A cysteine with its backbone open to hydrogen bonding marks this site, offering a binder the chance to lay a strand alongside it. It belongs to the target, a thioredoxin family protein from Actinomycetota, and the sequence used here may be one domain of that protein.

Target sequence: MRIDLLHVADCPNLVVSRDRVVMALGRAGAAATVHEREVTTPEEAERSGMSGSPTILIDGLDPFRGAGPSLTCRLYRSGDTVEGAPPLDALIEAFTR

The starting design is a minibinder of 63 residues: MKSLIVEYKGKKYRIEKEEIDGNYFYLIYKYDIETGKEVYIAHAPAEEDDKVEDEYEIILKQI

Here is the predicted structure of the unmutated complex.
Amino acid sequence: MRIDLLHVADCPNLVVSRDRVVMALGRAGAAATVHEREVTTPEEAERSGMSGSPTILIDGLDPFRGAGPSLTCRLYRSGDTVEGAPPLDALIEAFTR
Amino acid sequence: MKSLIVEYKGKKYRIEKEEIDGNYFYLIYKYDIETGKEVYIAHAPAEEDDKVEDEYEIILKQI
Repeated sequence: MRIDLLHVADCPNLVVSRDRVVMALGRAGAAATVHEREVTTPEEAERSGMSGSPTILIDGLDPFRGAGPSLTCRLYRSGDTVEGAPPLDALIEAFTR
Repeated sequence: MKSLIVEYKGKKYRIEKEEIDGNYFYLIYKYDIETGKEVYIAHAPAEEDDKVEDEYEIILKQI
């Protein structure tokens, strides 16, 4: 399984997102390679499938349905709250499908 | 209305709820102080029945 972690330069949520991806893979018992990629132009966002920063792709597919390619800040919903990184529980679920 | 213009912590934003490919999103725009033009800066998931006036503060807190 291939995991891509797509982000803009100086994304404040990169460290948290990376840590959650690693933790979720461990909890799902999933074998994967993790590839971080910095995306810098709108054209690159379209080609890569980055729907705001950060974006997670599983074998090239976005499990969380973004609003479309962009260099924007991508927010995620966690219960009644909003945060700038994919929730751990949602990542575990996405990796066990 | 599915759109709100609000000032939050001294900055002016527009938040619009839009349906894209069968899913709903909040699209967040920030106004440039010098030009008055808006820039698309963030997006978040929304549900069909969610209201911008109920959620804008938790969204802007993260930006």

All structures and binding outcomes described here are computed predictions, not measurements.

At the start, the binder's fourth strand pairs with the backbone of target Cys73 and Leu75. Its third strand sets Phe25 against the target loop from Arg65 to Ala67, and its helix reaches target Arg77 and Val82. Each round modifies the best design so far, called the reference, and replacements carry forward only when they improve on it.

## Round 1: Asp50 to Glu

Replacing Asp50 with Glu, in a binder loop, leaves predicted affinity about the same. The aspartate only grazes target Arg77, whereas the longer glutamate forms a salt bridge with it. Binder His43 and Pro45 also add contacts with target Ser51 and Arg77, respectively. These gains bring no clear benefit, and Asp50 stays.

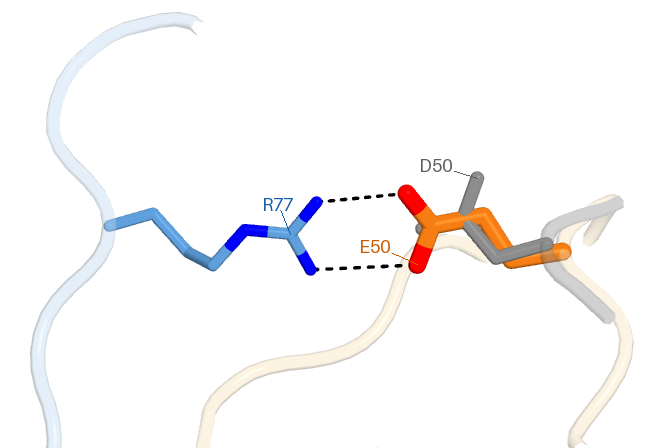
Asp50 to Glu beside target Arg77, with the old side chain in gray, the new one in orange and the target in blue. Only one of the repeated predictions is pictured each time, with dashes for its possible hydrogen bonds; the text goes by what most predictions agree on, which may be fewer bonds.

## Round 2: Ala42 to Phe

Ala42 to Phe, on the binder's fourth strand, comes out far behind in the prediction. Alanine rests against target Cys73, but with phenylalanine the binder cannot be placed reliably. The rigid ring may not fit beside the paired backbones.

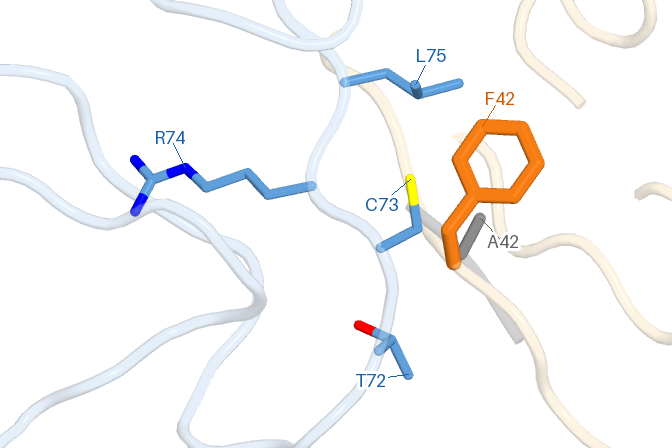
Ala42 to Phe, laid onto the earlier design's pose, with target Thr72 through Leu75.

## Round 3: Phe25 to Tyr

With Phe25 to Tyr on the third strand, predicted affinity falls sharply. Phenylalanine covers target Arg65, Gly66 and Ala67, while tyrosine ends up against target Val22 in a different pose. Only a hydroxyl has been added, which suggests that the original spot accommodates a polar group poorly.

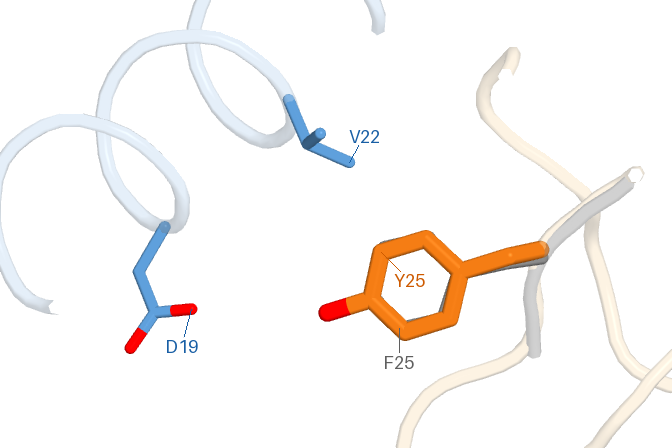
Phe25 to Tyr, with the old binder laid onto the new pose, near target Asp19 and Val22.

## Round 4: Ile20 to Tyr

Ile20 to Tyr, on the second strand, makes little difference in silico. Isoleucine touches target Ala67, and tyrosine extends that contact to Gly68, while binder Ile63 loses its packing against target Leu75. Gain and loss may offset each other, and the reference stands.

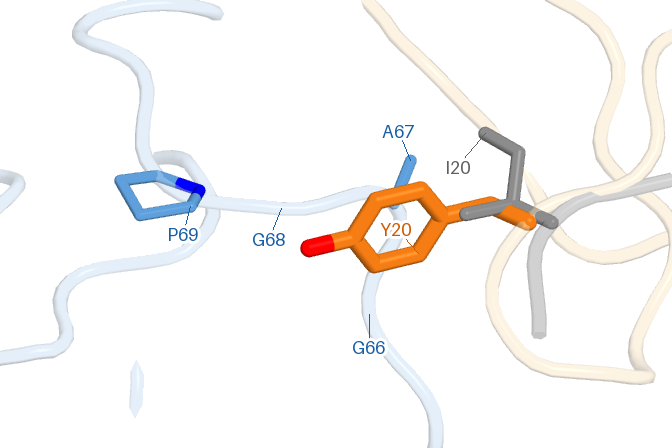
Ile20 to Tyr beside target Gly66 through Pro69.

## Round 5: Phe25 to Tyr and Ile59 to Leu

When Phe25 to Tyr is paired with Ile59 to Leu in the helix, the modelled interaction gets much weaker. In the reference, Phe25 covers the target loop and Ile59 only brushes target Leu75 and Val82. The variant has no dependable placement. Tyrosine alone is already very costly, and leucine does not rescue it.

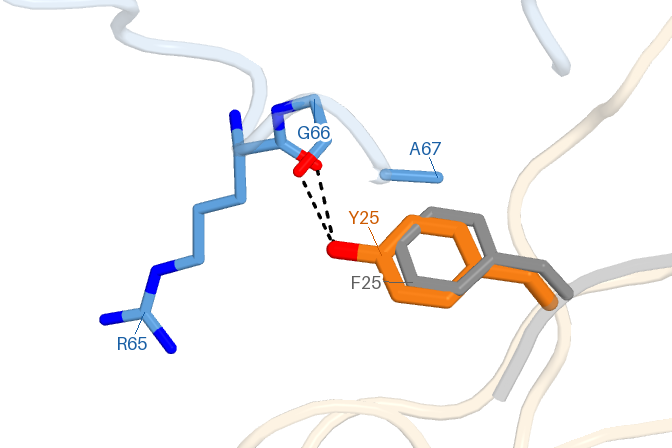
Phe25 to Tyr with target Arg65, Gly66 and Ala67.

## Round 6: Ile63 to Val

Predicted affinity holds steady with Ile63 to Val, at the binder's C-terminus. The shorter side chain keeps only a marginal contact with target Leu75, while binder Pro45 settles against target Arg77. Close packing by this terminal residue seems dispensable, but the replacement is not kept.

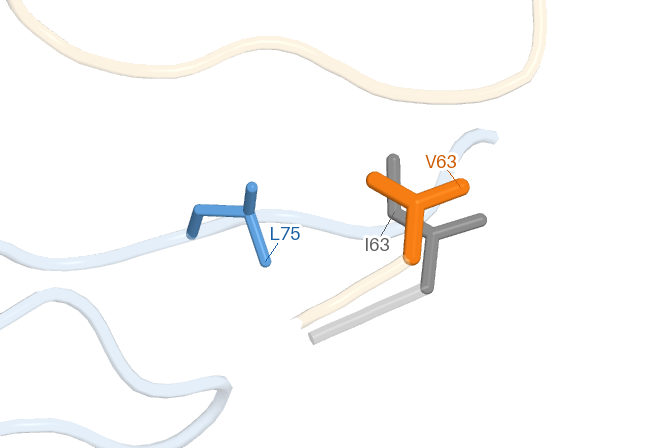
Ile63 to Val next to target Leu75.

## Round 7: His43 to Asn

His43 to Asn, on the fourth strand, outperforms the reference in silico and is carried forward. Asparagine keeps the backbone pairing with target Cys73 and Leu75, the hydrogen bond to Thr72 and the contact with Ala67. It gives up histidine's hydrogen bond to the target Ser51 backbone and its packing against Arg74.

Meanwhile, binder Pro45 gains packing against target Tyr76 and Arg77. One reading is that the smaller polar side chain lets the strand seat better. A residue can lose contacts of its own while the design improves.

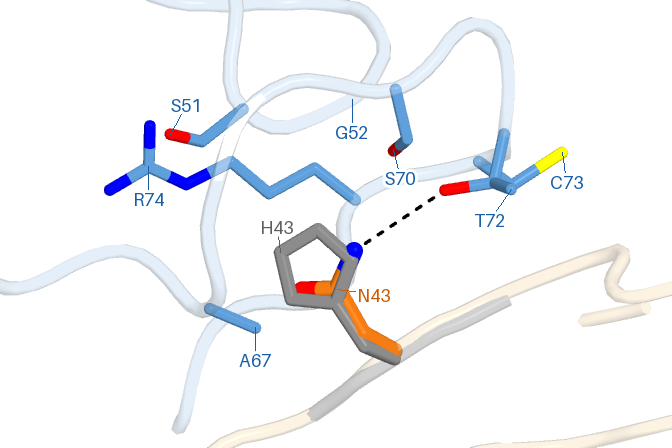
His43 to Asn among target residues including Ser51, Ala67, Thr72, Cys73 and Arg74.

## Round 8: Glu55 to Phe

Glu55 to Phe, in the helix, comes out about level with the new reference in the prediction. A salt bridge to target Arg77 gives way to packing against the same residue. Aromatic rings can interact favorably with arginine, which may compensate in this design. Glu55 remains.

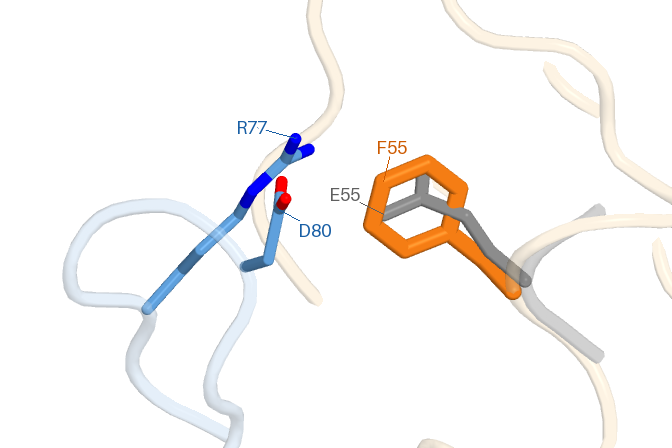
Glu55 to Phe with target Arg77 and Asp80.

## Round 9: Pro45 to Asp

Predicted affinity falls with Pro45 to Asp on the fourth strand. Proline lies against target Tyr76 and Arg77, and its backbone hydrogen-bonds to Arg77. Aspartate makes only glancing contact with target Arg65, Leu75 and Arg77. An acid near an arginine does not guarantee a salt bridge, and proline's rigid shape probably matters more here.

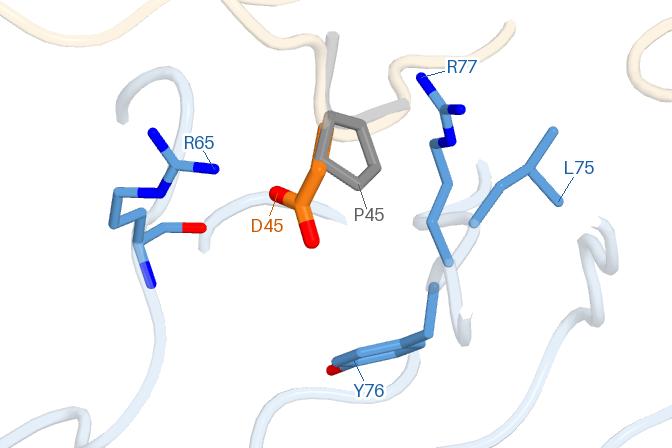
Pro45 to Asp with target Arg65, Leu75, Tyr76 and Arg77.

## Round 10: Lys17 to Leu and Ala42 to Met

With Lys17 to Leu on the second strand and Ala42 to Met on the fourth, the modelled interaction gets stronger, and both enter the reference. Position 17 has no consistent target contact before or after. Methionine keeps alanine's contact with target Cys73 and also reaches Leu75. In the helix, Ile58 gains packing against target Thr81, while Gln62 loses it against target Glu83.

A flexible methionine could plausibly cover nonpolar surface where the rigid phenylalanine of round 2 does not fit. However, neither replacement is tested alone, so the credit belongs to the pair.

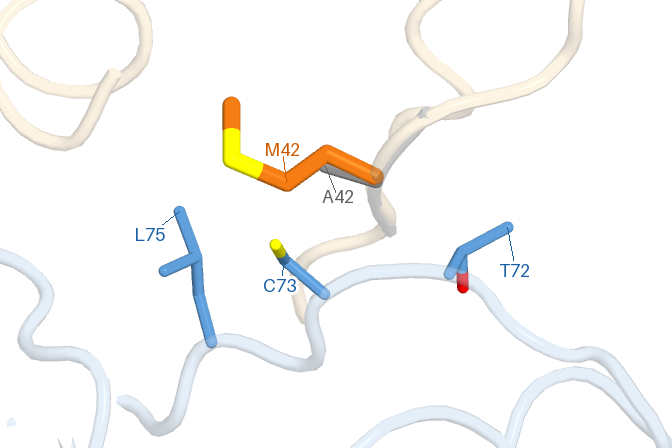
Ala42 to Met with target Thr72, Cys73 and Leu75.

## Round 11: Glu55 to Phe and Ile58 to Leu

The helix replacements Glu55 to Phe and Ile58 to Leu together underperform in silico. Phenylalanine trades the salt bridge with target Arg77 for packing. Leucine loses isoleucine's contact with target Thr81 and merely skims Asp80 and Val82. Target Arg77 now pairs with binder Asp50 and loses its hydrogen bond to the Pro45 backbone. This round cannot divide the cost between the replacements.

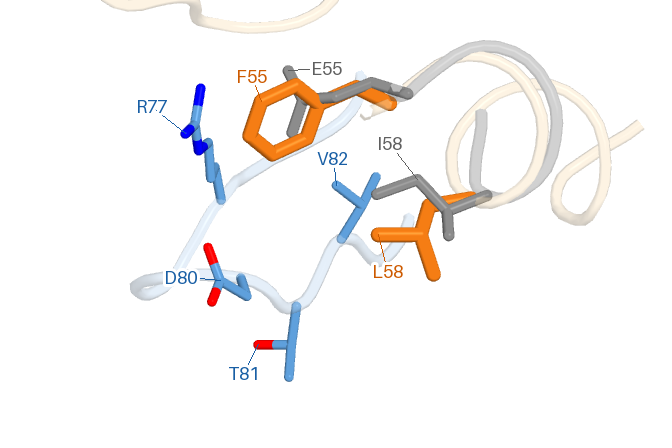
Ile58 to Leu and Glu55 to Phe with target Arg77, Asp80, Thr81 and Val82.

## Round 12: Glu55 to Phe

Applied alone to the current reference, Glu55 to Phe lowers predicted affinity. The ring contacts target Arg77 and Asp80, and binder Asp50 takes over the salt bridge. Hydrogen bonds disappear between the Pro45 backbone and target Arg77, and between Gln62 and the target Val82 backbone.

The same replacement is neutral in round 8, before Leu17 and Met42 arrive. Perhaps the newer interface depends more on glutamate to position Arg77 and the helix. Tolerance in one background need not transfer to another.

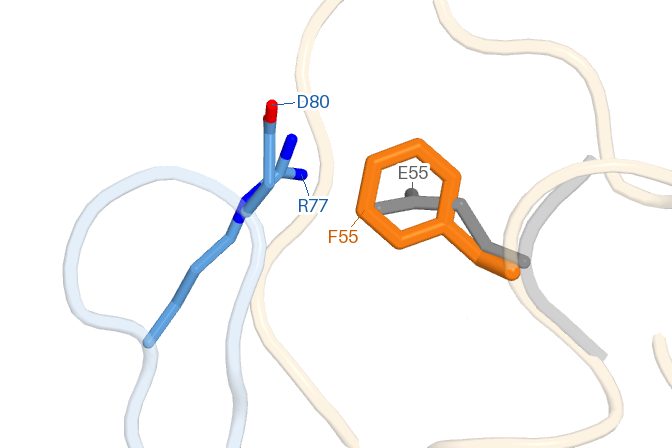
Glu55 to Phe beside target Arg77 and Asp80.

## Round 13: Phe25 to His and Tyr40 to Asp

Combining Phe25 to His on the third strand with Tyr40 to Asp on the fourth makes the modelled interaction far weaker. Histidine retains target Gly66 and Ala67 but loses Arg65, and aspartate retains target Thr72 but loses Ser70. New packing between binder Asn43 and target Arg74 does not make up for this. Both replacements exchange a large ring for a smaller, more polar group, and either could be responsible.

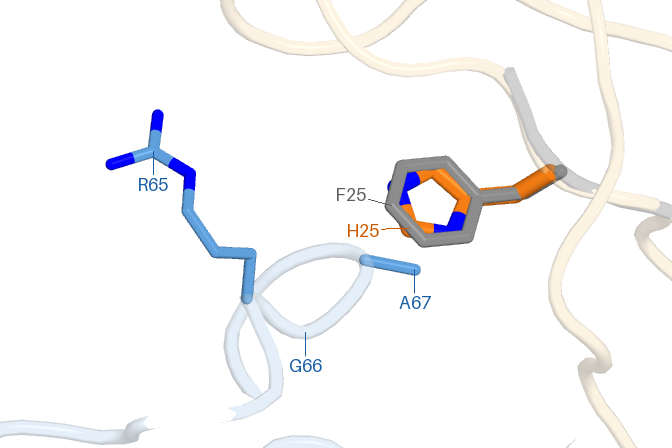
Phe25 to His with target Arg65, Gly66 and Ala67.

## Round 14: Asn23 to Asp

Asn23 to Asp, on the third strand, leaves predicted affinity essentially unchanged. A hydrogen bond to target Arg65 becomes a salt bridge, with packing preserved. The cost of stripping water from a charge may cancel the added attraction. The reference keeps Asn23.

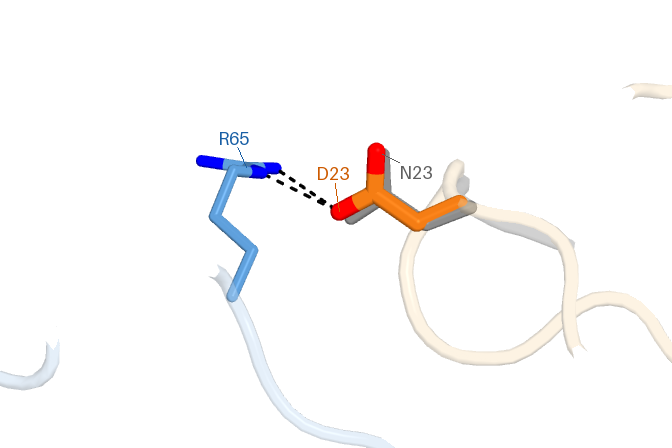
Asn23 to Asp next to target Arg65.

## Round 15: Ile41 to Met

Ile41 to Met, on the fourth strand, roughly ties with the reference in silico and is not adopted. Both residues hydrogen-bond to target Cys73 backbone to backbone, which probably explains why the side chain makes little difference.

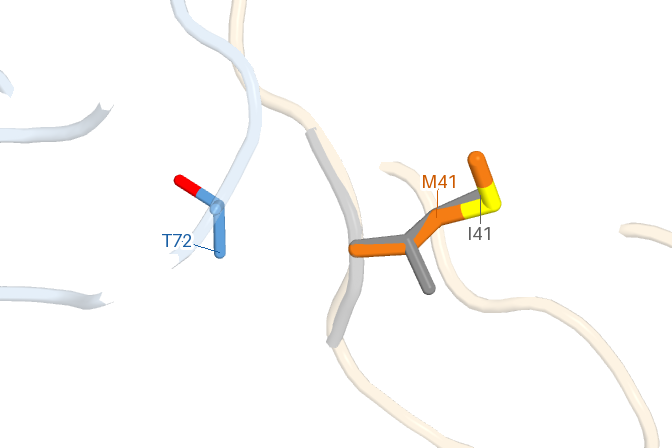
Ile41 to Met near target Thr72.

## Round 16: Asp50 to Glu and Glu55 to Phe

Asp50 to Glu in the loop, joined by Glu55 to Phe in the helix, comes out behind in the prediction. Glu50 forms a salt bridge with target Arg77, while Phe55 rests against that arginine. Binder Pro45 loses packing against target Tyr76, as does Ile58 against target Thr81. A bridge from the loop apparently cannot stand in for the one from the helix.

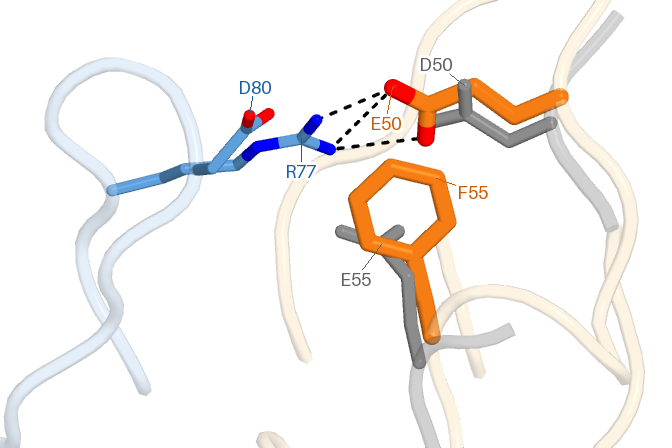
Glu55 to Phe and Asp50 to Glu with target Arg77 and Asp80.

## Round 17: Asp50 to Thr and Glu55 to Lys

With Asp50 to Thr and Glu55 to Lys, predicted affinity drops steeply. No trustworthy arrangement of the complex emerges, so new contacts cannot be read. The pair removes both acids from beside target Arg77 and adds a positive charge, making repulsion a reasonable but unproven explanation.

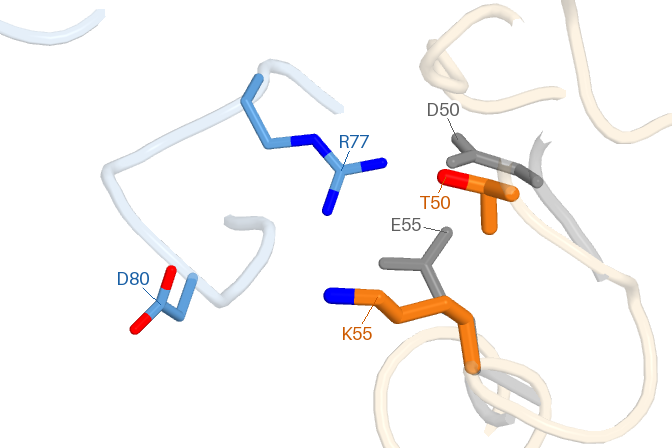
Glu55 to Lys and Asp50 to Thr, laid onto the earlier design's pose, with target Arg77 and Asp80.

## Round 18: Gln62 to Val

Gln62 to Val, at the end of the helix, weakens the modelled interaction. Both side chains lie against target Leu75 and Val82, but only glutamine can hydrogen-bond to the Val82 backbone. Losing that anchor is the likely cost.

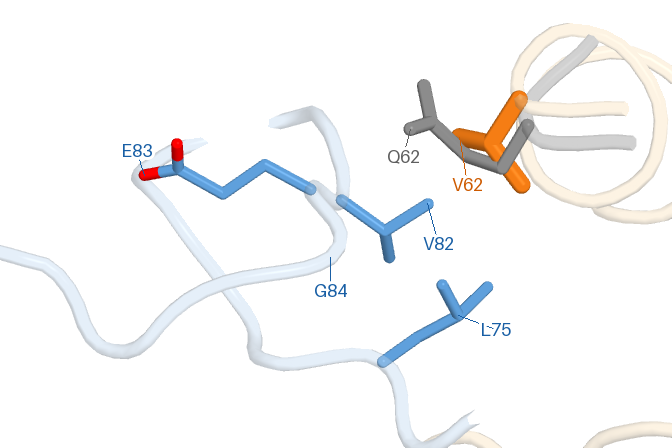
Gln62 to Val with target Leu75, Val82, Glu83 and Gly84.

## What the predictions favor

The best design carries Lys17 to Leu, Ala42 to Met and His43 to Asn. It comes out far ahead of the start in the prediction, with a confidently modelled interface.

Final sequence: MKSLIVEYKGKKYRIELEEIDGNYFYLIYKYDIETGKEVYIMNAPAEEDDKVEDEYEIILKQI

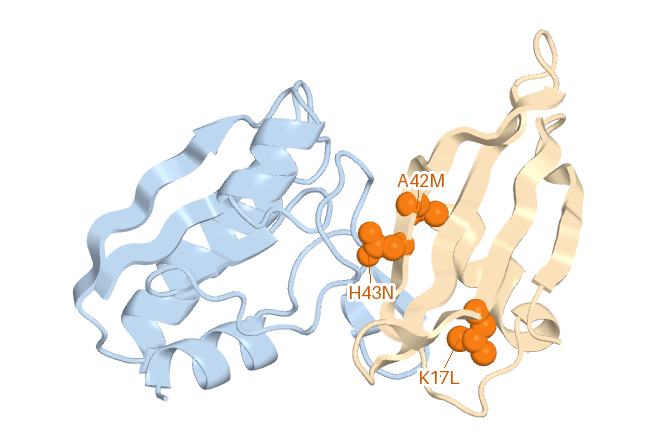
The final complex, with the target in pale blue, the binder in pale orange and side chains that differ from the start as orange spheres.

The predictions favor a binder strand paired with target Cys73 and Leu75 through the backbones of positions 41 and 43. Along it, they prefer a compact polar asparagine at 43 for target Thr72, and proline at 45 against target Tyr76 and Arg77. Flexible, nonpolar methionine at 42 is favored too, though tested only with Leu17. On the flanks, they favor phenylalanine at 25 over the target's Arg65 to Ala67 loop, glutamate at 55 facing target Arg77, and glutamine at 62 to reach the target Val82 backbone. Binder Tyr40 and Ile58 add packing, although their separate contributions are unknown.

Binder positions 20, 23, 41, 50 and 63 tolerate the single replacements tried, without clear gain. The predictions argue against a bulky ring at 42, a more polar ring at 25, aspartate at 45, loss of the hydrogen-bonding side chain at 62, and exchanging the acids near target Arg77 for a positive charge.